Q: An arginine on a helix of the target, a glutaredoxin domain-containing protein from Methylophaga, sits among the aromatic rings of an antibody Fv.

The target is: MGRLLIILGLFIGLSQLNLVQDVVNPPRDFSTLKYEPVVLYSTSWCGYCAKTRRFFERNKINYVEYDIEKSATAKREYDNLGGGGVPLVLVDRQLVRGYNPSLVVQFLDEFAAKTKQQAS

The starting Fv is: VH: QVQLVQSGGEVKKPGASVKVSCKASGYTFTDYYLSWVRQAPGQGLEWMGWIFILIGKTNYEQKFQGRVTMTTDTSTGTAYMELRSLTSDDTAVYYCARENWGDSEYDFYFAMDVWGQGTTVTVSS VL: DIQLTQSPDSLAVSLGERATINCKSSQSLYYSSVNKNELAWYQQKPGQPPKLLIYWASTRASGVPDRFSGSGSGTDFTLTISSLQAEDVAVYYCQQYLKLPFTFGGGTKVDIK

Co-folded model of the target and the binder:
């Protein structure tokens, strides 16, 4: 597994993701996405990796995970992305450093919007 | 000081709705999940559902699905739980409770570490 | 759904003696990502909201006296009060947070004998 291909998916949502400017966010259901663009680079001992994993699980965000200590290929991909610590998350090839649910959801919403526009 | 302060008790007739508020203070409201738990007189605790405030994602226990709506107003740090089509079986004390999630990489867990004082809802004709 | 069964339903214990409360889960509560069992214990005194005592089956919450301890793994869990005090008269609940929906045990009422 040398280079990762990001799997595209669709969101079902009614509002812009910007919790700071918005008073109420509508509910989101990520479980209907056919393809998940989410990749997690992690280690088994990393606390924020576990927190990120739990965030994905509780919110039904499908993802592919690579342990950079158990795969030389994953380690090279991680290093090519600049390294700098785990967790390292890609959402539709967009980089999210560390535990950051807001940015993950923002990029997933952008991905869903692009997919809808391309289909029309 | 971390606290959750709930709205006052209410008496409702069957078929009505109730909306309970829960005002959070002393912590970053959007970093946490917030659960609603109820307790009928002389009975145990029943989890109703939660909301992850940062992204607005809710999960409801199946028996409440379709009757409950959990929302927040992040500008005031206030959570709301609305329960519709009330029956006498809905007579209970309703609690909001913070799920411990936002403190650090080492102490994240979904146990309820801060509770509101409870709101008594009585449904009678 | 994960069912939790507490035993006994009630117990009476002399001041200064040990109280033991059991909670049995219908499924393992072990979560491999953090290597912990996702079980909590709560204390509820009359007219008050529940108070968190124990999380991760055996980790004492901040400010909880060390006479409270949790033990067990997998499906079988125990809350122990090593030396019962008057202020410990309450109902005690276990709760799992491994899988949604979150569920509670039926409660164990602890009284002074």
């Amino acid at each position: 597994m040398g280079r990762l291909l990001i799997i595209l998916g669709l969101f079902i949502g009614l509002s812009q993701l910007n919790l700071v400017q918005d008073v109420v966010n509508p509910p989101r259901d990520f479980s209907t996405l056919k393809y998940e663009p989410v990749v997690l680079y992690s280690t088994s001992w990393c606390g924020y990796c576990a927190k990120t994993r739990r965030f994905f699980e509780r919110n039904k965000i499908n993802y592919v995970e690579y342990d950079i200590e158990k795969s030389a290929t994953a380690k090279r991909e991680y290093d090519n992305l600049g390294g700098g610590g785990v967790p390292l998350v890609l959402v539709d090839r967009q980089l999210v450093r560390g535990y950051n649910p807001s940015l993950v959801v923002q990029f997933l919403d952008e991905f869903a919007a692009k997919t809808k526009q391309q289909a029309s | 000081q971390v606290q959750l302060v709930q709205s006052g008790g209410e008496v409702k007739k069957p078929g009505a709705s109730v909306k309970v508020s829960c005002k959070a203070s002393g912590y970053t409201f959007t970093d946490y999940y917030l659960s609603w738990v109820r307790q009928a007189p002389g009975q145990g605790l029943e989890w109703m559902g939660w909301i992850f405030i940062l992204i607005g994602k809710t999960n409801y226990e199946q028996k409440f699905q379709g009757r409950v709506t959990m929302t927040t107003d992040t500008s005031t740090g206030t959570a709301y739980m609305e329960l519709r089509s009330l029956t006498s079986d809905d007579t209970a004390v309703y609690y909001c409770a913070r799920e411990n999630w936002g403190d650090s990489e080492y102490d994240f867990y979904f146990a309820m570490d801060v509770w509101g004082q409870g709101t008594t809802v009585t449904v009678s004709s | 759904d994960i069912q939790l069964t507490q035993s006994p339903d009630s117990l009476a214990v002399s001041l200064g003696e040990r109280a033991t409360i059991n909670c049995k889960s219908s499924q393992s509560l072990y979560y491999s990502s953090v290597n912990k069992n996702e079980l909590a214990w709560y204390q509820q005194k009359p007219g008050q909201p529940p108070k968190l005592l124990i999380y991760w089956a055996s980790t004492r919450a901040s400010g909880v006296p060390d006479r409270f301890s949790g033990s067990g793994s997998g499906t079988d869990f125990t809350l122990t009060i090593s030396s019962l005090q008057a202020e410990d008269v309450a109902v005690y609940y276990c709760q799992q947070y491994l899988k949604l929906p979150f569920t509670f045990g039926g409660g164990t009422k602890v009284d002074i004998k």

How should I read this interface?

A: The structures and outcomes here are computed predictions, plausible but unmeasured. That arginine is R58, in a basic stretch with K51, R53 and R54. Target residues have no prefix, while antibody residues take H: (heavy) or L: (light), numbered sequentially along each chain.

Q: Would H:L54I be a step backward for this binder?

A: No, a predicted step forward, and it becomes the working design. In CDR-H2, leucine rests against P101 and S102, whereas isoleucine only grazes them. The contacts don't explain the gain.

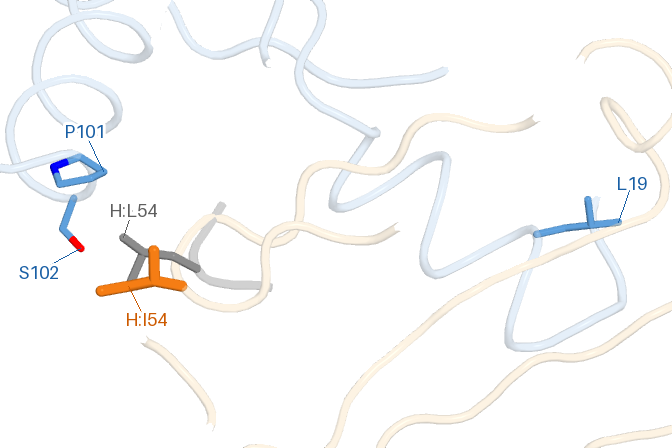
H:L54I near L19, P101 and S102, with the old side chain gray, the new one orange and target residues blue. Throughout, dashed lines are the polar contacts of just the one model drawn; a bond that most other predictions lack is treated as absent in the text.

Q: Does L:Y31D with L:Y97E sacrifice binding strength?

A: Yes, predicted strength falls sharply, so neither is kept. L:Y31 lies against R54 and hydrogen-bonds to E57, while the L:Y97 backbone bonds to R54 and R58. The variant cannot be placed reliably, so repulsion between aspartate and E57 is only a guess.

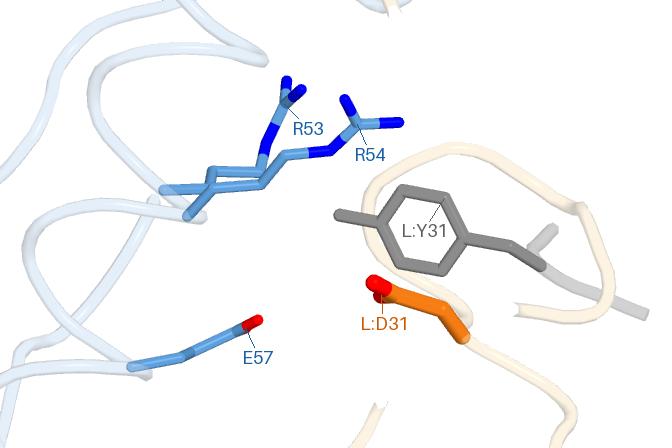
L:Y31D with R53, R54 and E57.

Q: What happens to binding with H:Y32H, H:I54L and L:V34I?

A: It likely goes down, and the working design stands. H:32 has no lasting contact either way, and L:34 still just brushes A50. Leucine regains P101 and S102, but neighboring H:I55 loses P101, which may contribute.

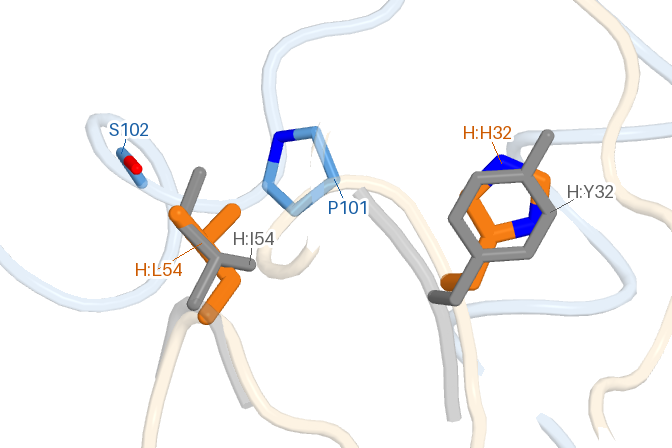
H:I54L and H:Y32H with P101 and S102.

Q: Is H:I54F plus H:F110D a gain or a loss, in your view?

A: Seemingly a loss in the model, so both are dropped. Phenylalanine covers P101 and S102, and aspartate in CDR-H3 trades packing against R58 for salt bridges to R54 and R58. The L:L98 backbone loses its bond to R58, but the contacts give no clear explanation.

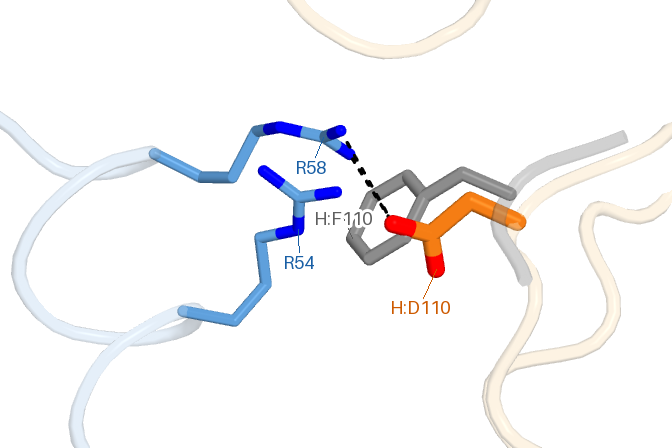
H:F110D with R54 and R58.

Q: Quick check on H:F52Y with H:F110P: gain, loss, or wash?

A: A predicted gain, and both carry forward. Tyrosine keeps the ring against F55 and P101 and adds a hydrogen bond to Y99. Proline still meets R58, which exchanges its contacts with L:Y97, L:L98 and L:F102 for H:Y33 packing and an H:E99 salt bridge. Either substitution could be responsible.

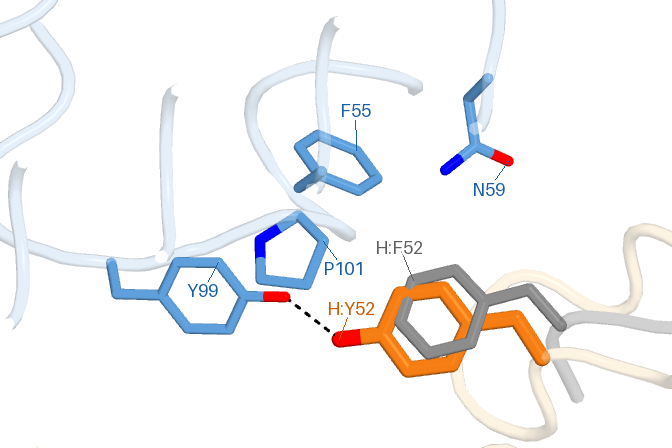
H:F52Y with F55, N59, Y99 and P101.

Q: Would H:G102S, L:S33N and L:E38K be a step backward?

A: Yes, predicted binding worsens greatly, and none is kept. Beforehand, the H:G102 backbone bonds to K51, L:S33 skims A50 and R53, and L:E38 pairs with R54. No dependable structure emerges afterward, though lysine facing R54 would plausibly turn attraction into repulsion.

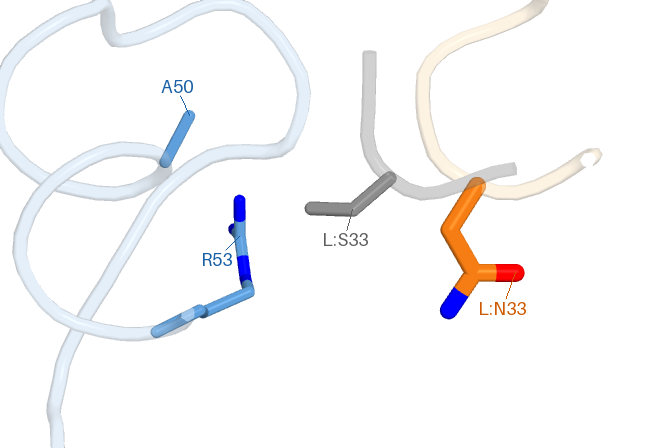
L:S33N with A50 and R53, the variant overlaid on the earlier pose.

Q: Do H:K57R, L:E38D and L:L100E sacrifice binding strength?

A: No, predicted strength improves greatly, and all three join the working design. Where lysine simply leans on N59, arginine adds hydrogen bonds to N59 and the R28 backbone. The shorter acid at L:38 keeps the R54 salt bridge, and L:100, previously unengaged in CDR-L3, forms one with R58. Their separate shares are unknown.

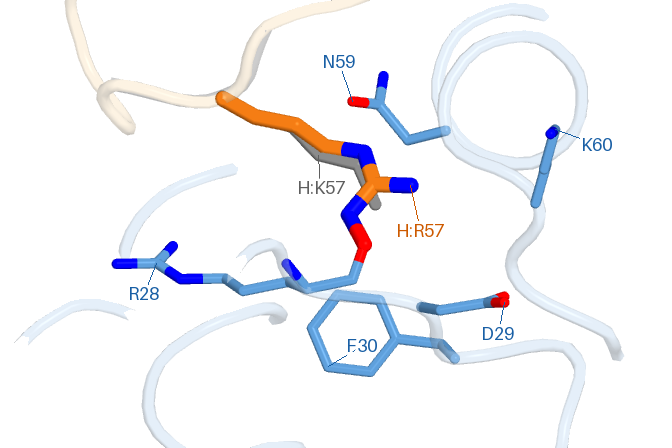
H:K57R with R28, D29, F30, N59 and K60, the old binder overlaid on the new pose.

Q: What happens to binding with H:Y33L and H:I55G?

A: It likely drops steeply, so both are discarded. Leucine in CDR-H1 cannot make tyrosine's hydrogen bond to N59 and hardly reaches R58. Glycine gives up isoleucine's hold on F55, P101 and V105, and the bond from H:Y52 to Y99 also goes. Uncovering that hydrophobic patch probably contributes.

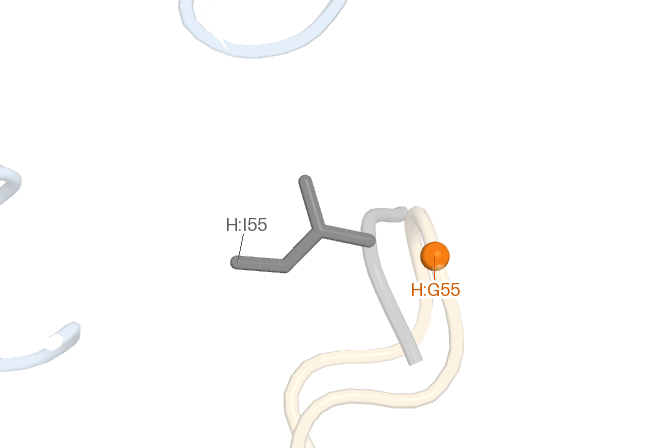
H:I55G, the old binder overlaid on the new pose, with no target residue close enough to draw.

Q: Do you read H:S104L with L:Y31L as a gain or a loss?

A: Seemingly neither, a predicted wash, so the working design stays. H:104 loses its backbone bond to K51, and L:31 keeps R54 but releases E57. Bonds from L:S33 to R53 and L:L98 to R54 also vanish, suggesting these contacts are dispensable.

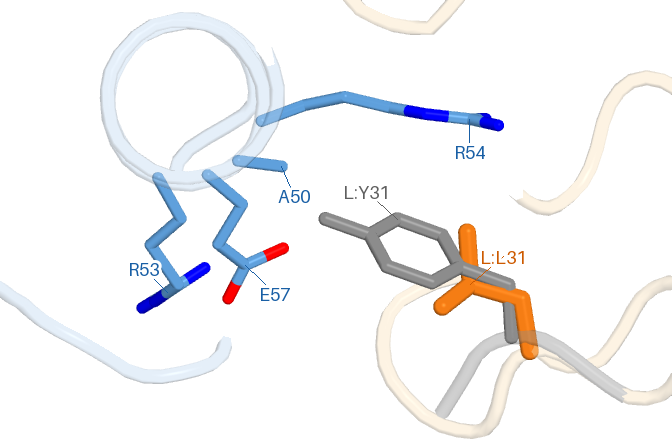
L:Y31L with A50, R53, R54 and E57.

Q: And L:Y31I alone: gain, loss, or wash?

A: A computed wash, and it is not adopted. Isoleucine holds neither R54 nor E57, and L:S33 loses its bond to R53. This CDR-L1 tyrosine apparently adds little despite its contacts.

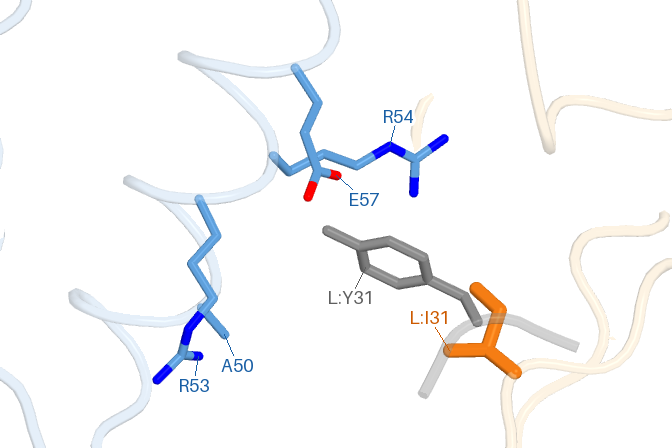
L:Y31I with A50, R53, R54 and E57.

Q: Would H:F108Y with H:P110Y be a step backward?

A: Yes, modelled binding worsens, and neither stays. Phenylalanine spans A50, K51 and R54, while tyrosine keeps only K51, adding a bond to its backbone. H:Y110 meets R54 and R58 as proline does, but H:W101 loses R58, perhaps through crowding.

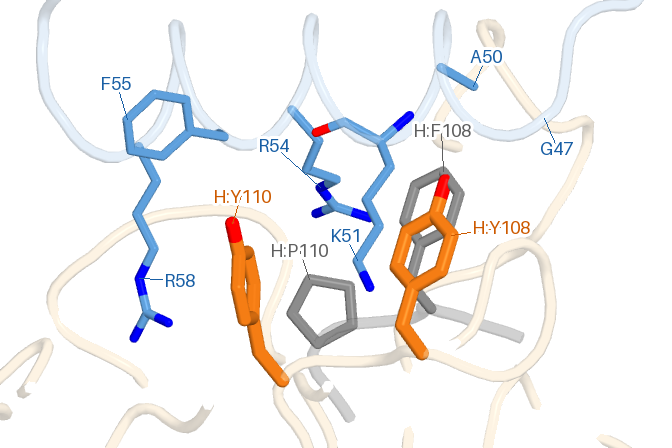
H:F108Y and H:P110Y with G47, A50, K51, R54, F55 and R58.

Q: Does H:F108W with L:S33L sacrifice binding strength?

A: No, predicted strength is preserved, and the working design is unchanged. Tryptophan covers A50, K51 and R54 just as phenylalanine does. Leucine replaces serine's hydrogen bond to R53 with packing, apparently an acceptable exchange.

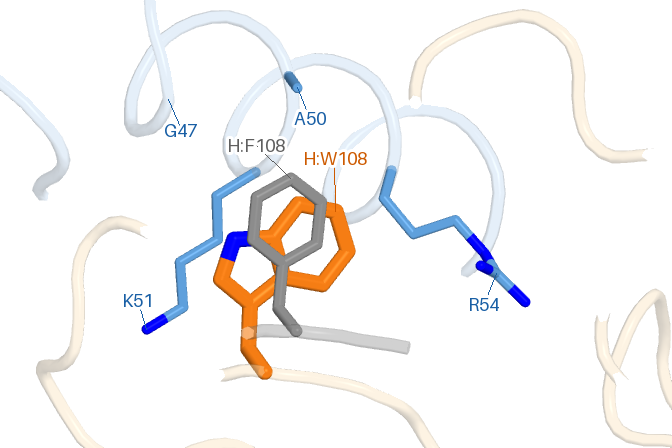
H:F108W with G47, A50, K51 and R54.

Q: What happens to binding with H:R57S, H:E105R and L:L98F?

A: It likely stays put, and none carries forward. Serine keeps the N59 hydrogen bond but loses R28. H:105 leaves G47 yet still lies against Y48 despite its reversed charge, and L:98 goes from a backbone bond with R54 to a faint touch. Arginine at H:57 therefore seems replaceable.

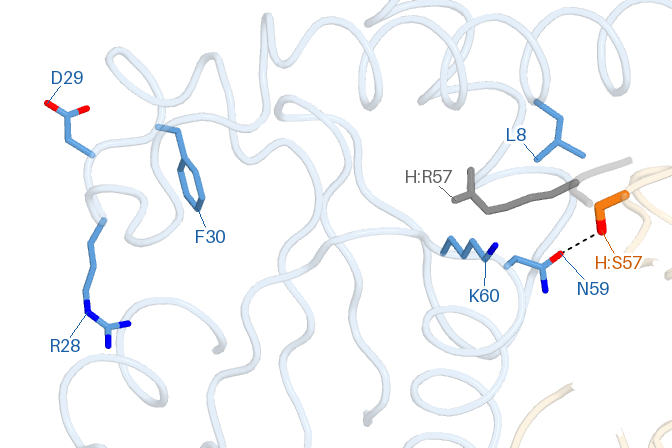
H:R57S with L8, R28, D29, F30, N59 and K60.

Q: Is the design with H:Y52R, H:D103V and H:F108M a gain or a loss?

A: Seemingly a large loss in predicted binding, so it is set aside. Valine retains the backbone bond to Y48, and methionine retains phenylalanine's packing. Arginine, however, loses tyrosine's bond to Y99 and its close fit against F55 and P101, which H:I55 also releases. A charge on that hydrophobic surface is the likeliest cause.

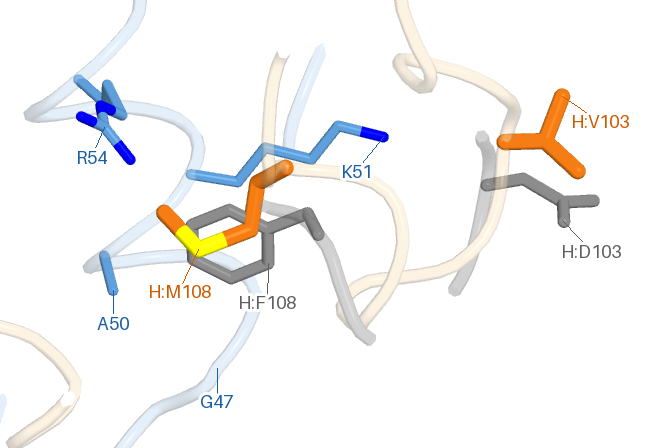
H:F108M and H:D103V with G47, A50, K51 and R54.

Q: Quick check on H:W101L with L:D38Q: gain, loss, or wash?

A: A predicted loss, and neither is kept. Tryptophan spreads across K51, R54, F55 and R58 and hydrogen-bonds to Y99, whereas leucine offers only a backbone bond to K51. Glutamine reduces the R54 salt bridge to a hydrogen bond, and H:Y52 and H:I55 lose contacts too. Both substitutions may contribute.

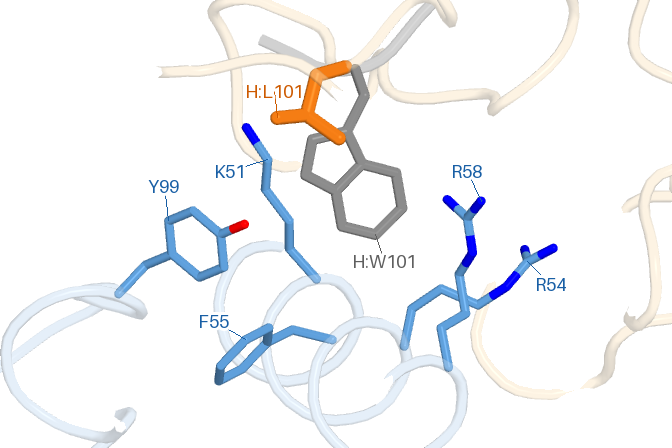
H:W101L with K51, R54, F55, R58 and Y99.

Q: Which design is best overall?

A: The one carrying H:F52Y, H:L54I, H:K57R, H:F110P, L:E38D and L:L100E. It is predicted to bind far better than the start, with a confidently modelled interface.

Its sequence is: VH: QVQLVQSGGEVKKPGASVKVSCKASGYTFTDYYLSWVRQAPGQGLEWMGWIYIIIGRTNYEQKFQGRVTMTTDTSTGTAYMELRSLTSDDTAVYYCARENWGDSEYDFYPAMDVWGQGTTVTVSS VL: DIQLTQSPDSLAVSLGERATINCKSSQSLYYSSVNKNDLAWYQQKPGQPPKLLIYWASTRASGVPDRFSGSGSGTDFTLTISSLQAEDVAVYYCQQYLKEPFTFGGGTKVDIK

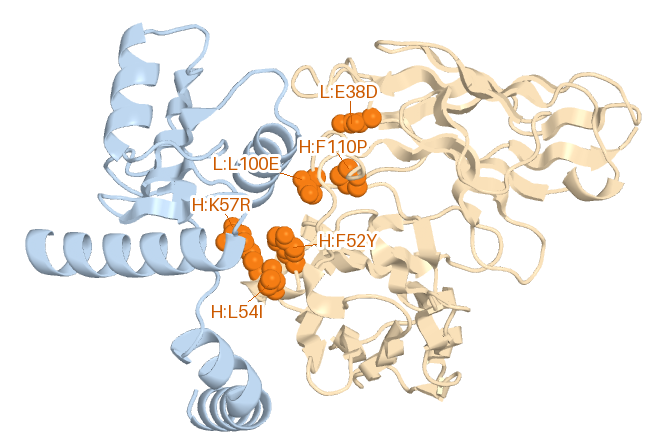
The whole final complex, target pale blue and binder pale orange, with side chains that differ from the start as orange spheres.

Q: What does this target want from a binder?

A: The predictions favor hydrophobic cover for F55, P101 and V105 from H:Y52, H:I55 and H:W101, with both aromatics hydrogen-bonding to Y99. They also favor acids at L:38, L:100 and H:99 facing R54 and R58, tyrosine at H:33 beside N59, isoleucine at H:54, proline at H:110, and phenylalanine or tryptophan at H:108. Positions L:31, L:33, H:57 and H:105 look more forgiving.

Most substitutions come in groups, so individual blame is tentative. Still, the predictions argue against stripping or charging the hydrophobic cover, placing a positive charge at L:38, or assuming that any acid near the arginines will help.